Designing a minibinder for a halobacterial dirigent-like protein

The starting design is a 63-residue minibinder, an extended N-terminal loop followed by two helices, set against a dirigent-like protein from Halobacteria. All structures and outcomes here come from a predictive model, and none has been tested in the lab.

Target sequence (possibly one domain of the protein): MSTRVPDEGSEPRGDAVDHADGVSRRVALGLFGLGALGIAASSSAHAAPDERCFSVTDGRIEGRILPSGIETEGTLTGAGPFNGSTALSIAQLAPSAGLTGSPVPPTTLSYTGTFEITTKRGTLTLEDVGIFDADLTTDGEFTSRGRVVGGTGRWEDARGVLFFYGDAAADQTFTARVNGTVCVPK

Starting binder: MSLEVFSANKPYSKEERREWTREMVELFRKANPDASEERLKKLEEFLEIMLEALNEKAKKKRQ

Predicted complex (target, then binder):
Amino acid sequence: MSTRVPDEGSEPRGDAVDHADGVSRRVALGLFGLGALGIAASSSAHAAPDERCFSVTDGRIEGRILPSGIETEGTLTGAGPFNGSTALSIAQLAPSAGLTGSPVPPTTLSYTGTFEITTKRGTLTLEDVGIFDADLTTDGEFTSRGRVVGGTGRWEDARGVLFFYGDAAADQTFTARVNGTVCVPK
Amino acid sequence: MSLEVFSANKPYSKEERREWTREMVELFRKANPDASEERLKKLEEFLEIMLEALNEKAKKKRQ
Repeated sequence: MSTRVPDEGSEPRGDAVDHADGVSRRVALGLFGLGALGIAASSSAHAAPDERCFSVTDGRIEGRILPSGIETEGTLTGAGPFNGSTALSIAQLAPSAGLTGSPVPPTTLSYTGTFEITTKRGTLTLEDVGIFDADLTTDGEFTSRGRVVGGTGRWEDARGVLFFYGDAAADQTFTARVNGTVCVPK
Repeated sequence: MSLEVFSANKPYSKEERREWTREMVELFRKANPDASEERLKKLEEFLEIMLEALNEKAKKKRQ
């Protein structure tokens, strides 16, 4: 594809969708931009006056998928007060197939589980809902949202959400990025 | 195709786990027609490990 073809209108819808897989660049930006903004605004932008909020931008987990395949352990760094050890325990698993109208079903698995972060000042417990490539142990990516459902110490009565995304390697190690905000009563 | 959700709240028979695995591998094969037999076998193995681990969690909860 020649870069000489002027495709000014497709900037940020850019590489996108439609070059053959072409992209409706402006539509994609509009829809996705609003969706992303809405999520951020609804979950983390406004603390109540009697709350203290802690945020993480681009925190990092390095960890391992344990032999059971449904458990992980890791270390969270670059996340300030959230730094500590992590553990995932999957409770439910299903194929992500079921999107209507797709001639090729998605090859991800959907899961729910419990994600715990153990910090120096207490433990956060999250309800984690996410997806990962079915062949994760070959070369796979994942993403999830953890909603706070419990906490101890500093994290008592905490509320909020953390978002995770990353990838795994053939040796069953993984890395992830973490972003979000958790608030506690003052 | 009716794909089931496997859960740690309820034990599943070996036959139920095997059937789910076959169905998932078939979905993967359709979506990845170039996948090698080795890749499909590794996927099958991984799925069976996960489903057995979920089944073990379910059995422990009933004890």

The binder's loop runs along a target strand, with backbone hydrogen bonds from F6 to target L93 and from A8 to target A91. Helix 1 lays W20 and M24 against target P95 and L109, while L27 reaches target P105. Helix 2 sets M50, A53 and L54 around target I70. Near its ends, R39 forms a salt bridge with target D135, and K57 hydrogen-bonds to target S89 and the backbone of I90.

Each step mutates the binder, starting from the best design so far, and is compared with that design.

Step 1. What does F6L/M50G/K57I do? Prediction: the variant ranks far worse, and the starting design stays. The model cannot place it reliably, so only the old contacts offer clues. M50 lay against target G69, I70, L93 and F132, and glycine has no side chain to fill that space. Isoleucine cannot make K57's hydrogen bonds. Both losses seem more serious than the change at F6, whose hydrogen bond uses the backbone.

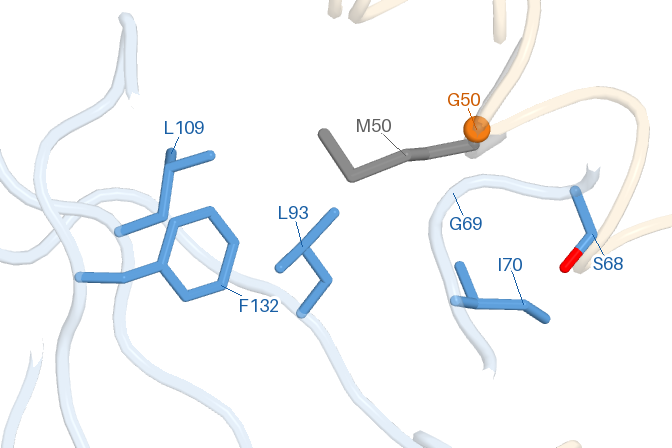
M50G near target I70, L93 and F132, with the variant laid onto the earlier pose; in close-ups, old side chains are gray, new ones orange and target residues blue. Throughout, dashed lines are the polar contacts of just the one model drawn; the text counts only contacts that most of the models share.

Step 2. How does L3F/S7A/W20R fare? Prediction: it is less likely to bind, by the model, and is dropped. Its position on the target is again uncertain. In the loop, L3 rested on target P95, and S7 only grazed target A91 and Q92. W20 covered target A94, P95 and L109, so a charged arginine facing that nonpolar patch is a plausible culprit.

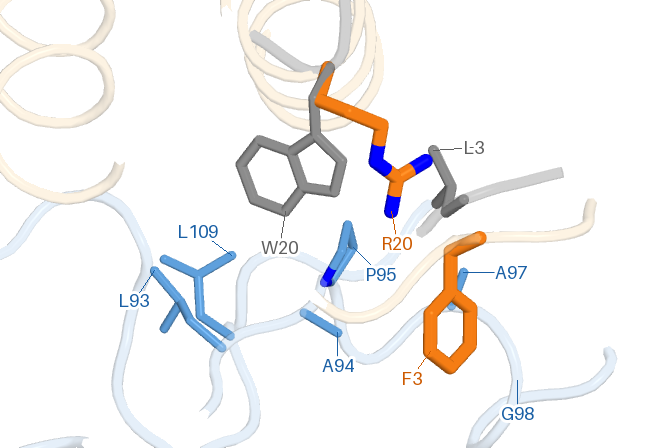
W20R and L3F near target A94, P95 and L109.

Step 3. What about R39L/L43Y/F46G, all in helix 2? Prediction: this ranks worse and is set aside. No dependable pose emerges. Leucine cannot keep R39's salt bridge to target D135, tyrosine adds bulk where L43 met target A134, and glycine removes the ring that lay on target T137. Glycine also tends to destabilize helices, so there are several possible causes.

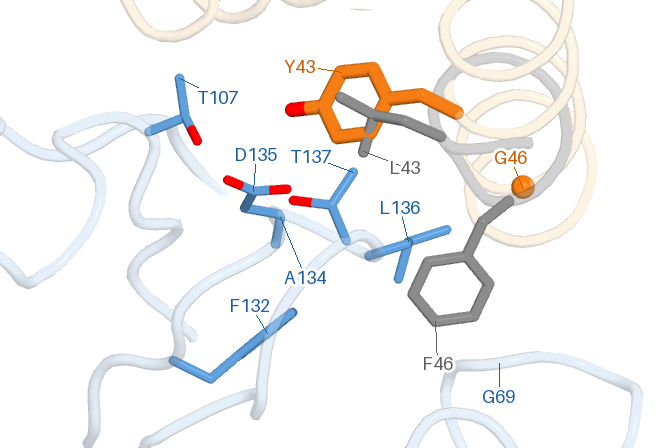
L43Y and F46G near target A134, D135 and T137.

Step 4. What comes of M1S/M24F/K30I? Prediction: the model finds it more likely to bind, and it becomes the best design so far. F24 keeps methionine's contacts with target P95 and L109 and also reaches A134. I30 settles on target P105, where lysine had no lasting contact. Position 1 stays off the interface, and W20 loses touch with target A94. The added nonpolar packing from helix 1 probably explains the gain, though the credit cannot be divided.

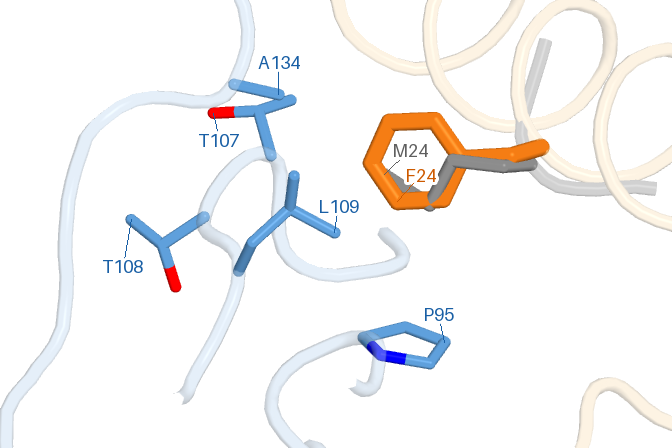
M24F among target P95, L109 and A134.

Step 5. How does the loop respond to L3F/A8K? Prediction: the design ranks worse, so neither mutation is kept. F3 meets target A97, whereas leucine met P95. K8 still touches target A91 but loses the backbone hydrogen bond to it, and W20 regains target A94. Looser pairing between the loop and the target strand may be the cost.

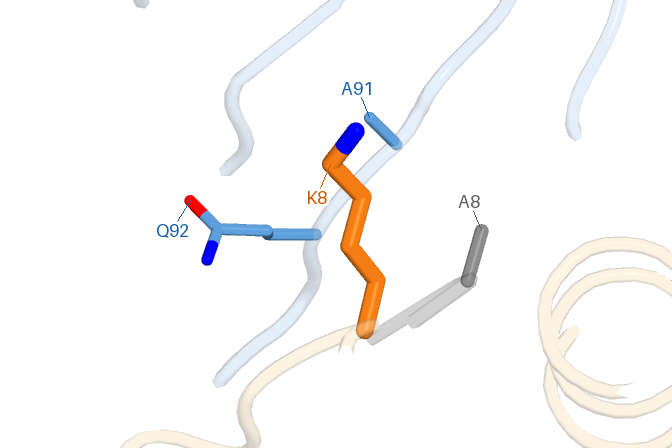
A8K beside target A91 and Q92.

Step 6. What is the effect of L27I/N32Y? Prediction: it ranks about the same, and the step 4 design stays. I27 sits on target P105 just as leucine did. Y32 rests against target T107, which asparagine only brushed, and F24 now touches T107 too. Extra contacts do not automatically make a better design.

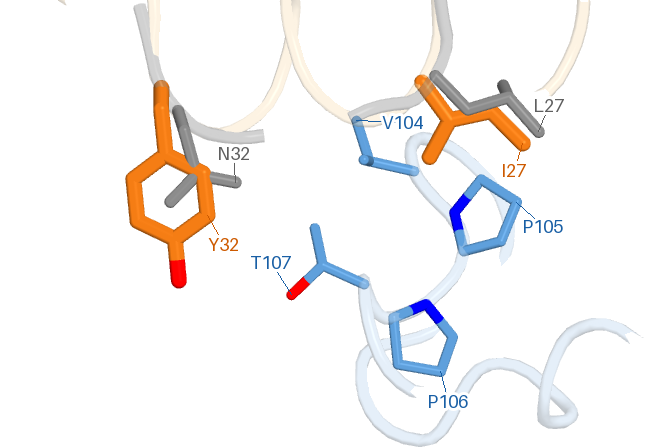
L27I and N32Y near target P105 and T107.

Step 7. Where does V5L/F28N leave the design? Prediction: it is less likely to bind, by the model, and is discarded. L5 spreads over target Q92, L93 and A94, where valine touched only A94. N28 meets target T107, as does F24, but the contact F28 made with target D135 is gone. Trading a broad ring for a small polar group may cost more than the loop gains.

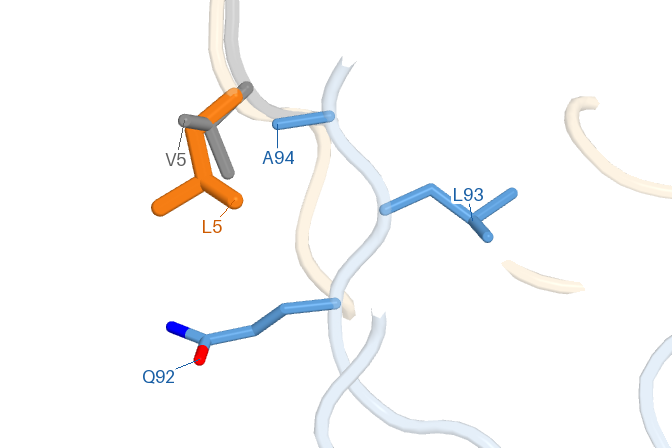
V5L alongside target Q92, L93 and A94.

Step 8. What happens with I30M/L47N/M50Q? Prediction: it ranks worse and goes no further. M30 still reaches target P105, while N47 loses leucine's faint contact with target L109. Q50 gains a hydrogen bond to the backbone of target G69 and stays against I70 and L93, but no longer reaches F132. V5 picks up target Q92, and F46 picks up target G69. One reading is that a hydrogen bond does not repay putting a polar group among nonpolar side chains.

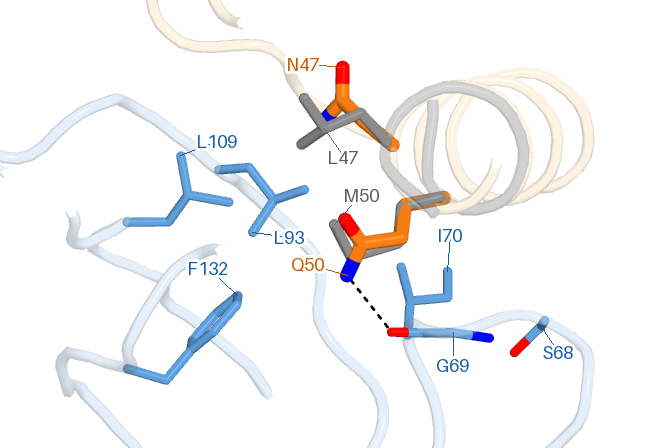
M50Q and L47N near target G69, L93, L109 and F132.

Step 9. How does S7T/A31L/F46I compare? Prediction: the model finds it less likely to bind, and the step 4 design holds. T7 skims target A91 and Q92 as serine did. L31 presses on target P105 and P106, where alanine hardly touched the target, and I46 keeps phenylalanine's contact with target T137. These contacts do not explain the decline.

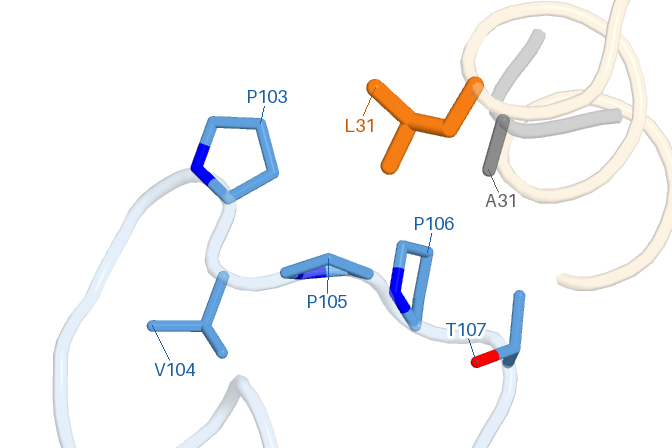
A31L beside target P105 and P106.

Step 10. What follows from A53Y/L54Y? Prediction: it ranks far worse and is rejected. The model has no trustworthy placement for it. A53 sat against target S68 and I70, and L54 against target I70, A91 and L93. Two large rings probably cannot fit where this part of helix 2 lies so close to the target.

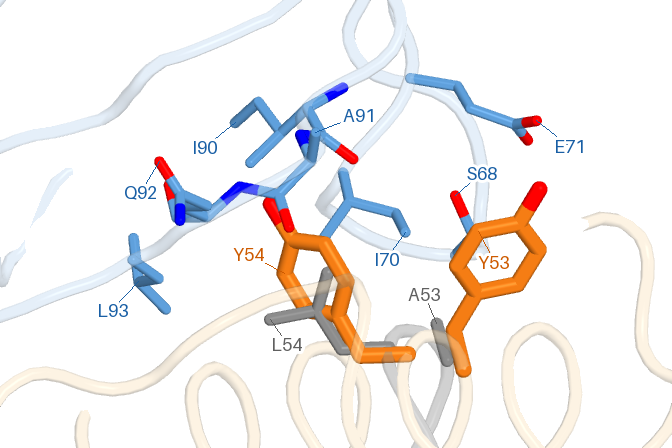
L54Y and A53Y near target S68, I70, A91 and L93, with the variant laid onto the earlier pose.

Step 11. What does F6M/A8T/F28W bring? Prediction: it ranks better and takes over as the best design so far. M6 and T8 preserve the backbone hydrogen bonds to target L93 and A91, and S7 now leans on target Q92. W28 spans target T107 and D135, where phenylalanine was touching only D135. K57 exchanges its hydrogen bonds to target S89 and I90 for a salt bridge with E71. A wider ring and an intact strand pairing could both contribute, but no mutation is tested alone.

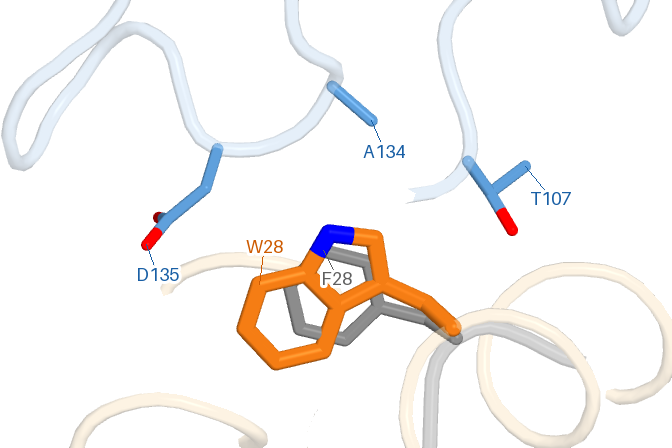
F28W near target T107, A134 and D135.

Step 12. And F24H/K57V? Prediction: it is far less likely to bind, by the model, so the step 11 design stays. H24 keeps target P95 and L109 but loses A134. V57 has no lasting contact, giving up both the packing on target I70 and the salt bridge with E71. Added contacts from W20 to target L109 and from L27 to target P105 do not rescue it. As in step 1, a large drop accompanies the loss of K57, though the smaller, more polar ring at 24 may share the blame.

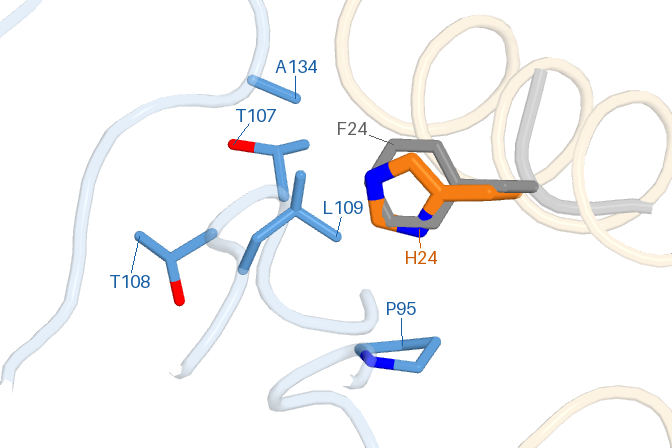
F24H among target P95, L109 and A134.

Step 13. How does L3F/E4P turn out? Prediction: it ranks better, and both mutations carry forward. F3 rests on target P95 as leucine did, P4 grazes target L93 as glutamate did, and V5 loses target A94. The contacts show no clear gain. Aromatic rings often stack well on proline, and P4 may stiffen the loop in a useful shape. L3F also appeared in steps 2 and 5, both of which ranked worse, so the accompanying mutations evidently matter.

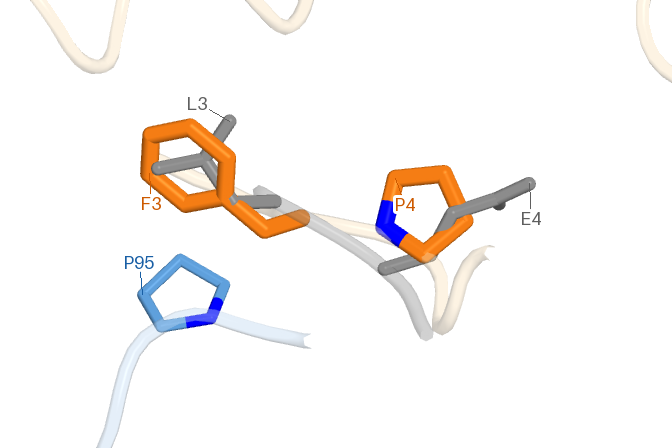
L3F and E4P beside target P95.

Step 14. What does the model make of F3Y/K42I/I49E? Prediction: it ranks far worse, and the step 13 design remains. Y3 stays on target P95, and I42 makes firmer contact with target T137 than lysine did. E49 only brushes target P67 and S68, where isoleucine sat snugly on S68. Swapping that packing for a charge may hurt, although the contacts hardly account for so large a fall.

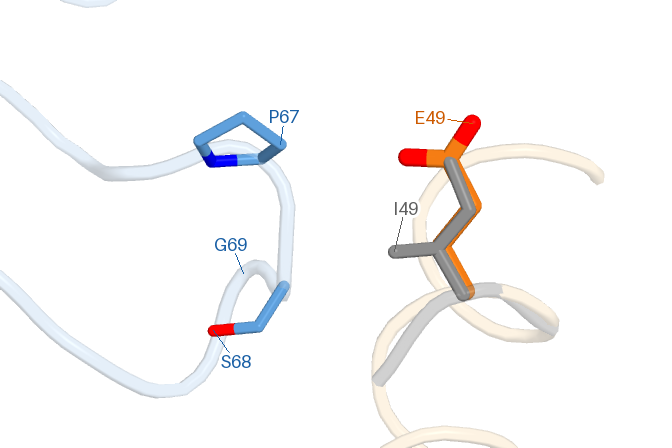
I49E near target P67, S68 and G69.

Step 15. What about P11I/M50R/R62A? Prediction: it is less likely to bind, by the model, and is not kept. Positions 11 and 62 have no stable target contact before or after. R50 retains methionine's contacts with target G69, I70, L93 and F132 and adds a hydrogen bond to the G69 backbone. As with Q50, the likely difficulty is polarity, here a full charge in a nonpolar hollow. The two mutations off the interface could also affect the binder's fold.

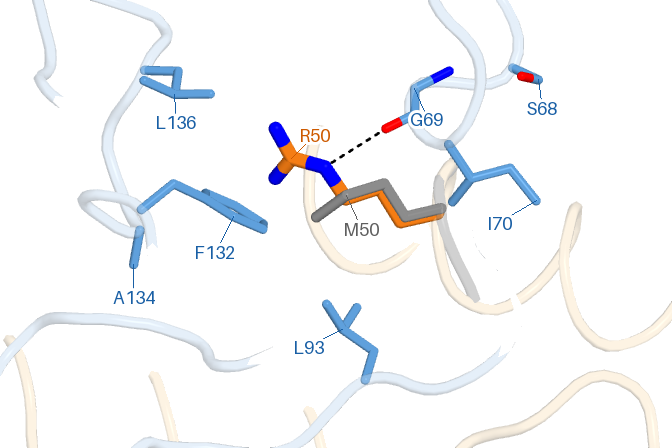
M50R among target G69, I70, L93 and F132.

Step 16. What is the result of F3L/L27Q? Prediction: it ranks worse and is dropped. L3 still meets target P95, Q27 still meets target P105, and V5 recovers target A94. With the same partners in place, chemistry may be the difference: position 3 loses its ring, and position 27 turns polar against a proline.

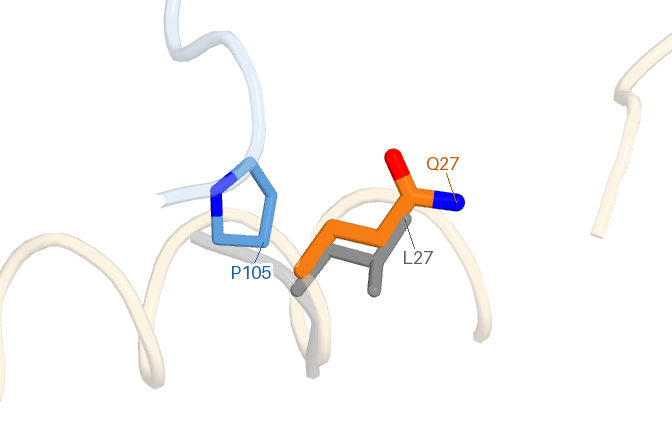
L27Q beside target P105.

The best design overall is the one from step 13, which carries M1S/L3F/E4P/F6M/A8T/M24F/F28W/K30I. It ranks far better than the start, and the model is confident of its interface.

Final binder: SSFPVMSTNKPYSKEERREWTREFVELWRIANPDASEERLKKLEEFLEIMLEALNEKAKKKRQ

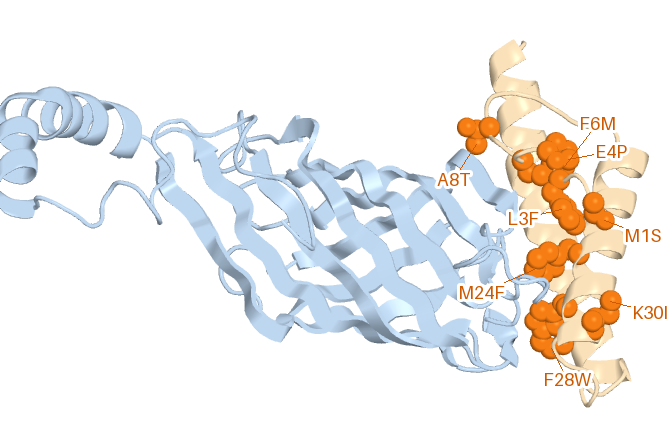
The final complex, with the target in pale blue, the binder in pale orange and the side chains that differ from the start as orange spheres.

So what does this target want? Every variant combines mutations, so preferences at single positions are inferences. In the binder's loop, the predictions favor backbone pairing from positions 6 and 8 to target L93 and A91, with a compact side chain such as threonine at 8. They also favor F3 on target P95 when P4 follows it.

On helix 1, the predictions favor large aromatic side chains: W20 and F24 around target P95, with F24 extending to L109 and A134, and W28 across target T107 and D135. Positions 27 and 30 appear to need nonpolar side chains against target P105.

On helix 2, they favor keeping what the start provides. That means methionine at 50 against target I70, L93 and F132, a small residue at 53, leucine at 54, and nonpolar packing from 43, 46 and 49. Positive charges belong at the ends, with R39 facing target D135 and D139 and K57 facing target E71.

The changes to avoid, by these predictions, are polar or charged side chains at 20, 24, 27, 28, 49 and 50, lysine at 8, glycine at 46 or 50, bulky rings at 53 and 54 together, and nonpolar replacements for R39 or K57.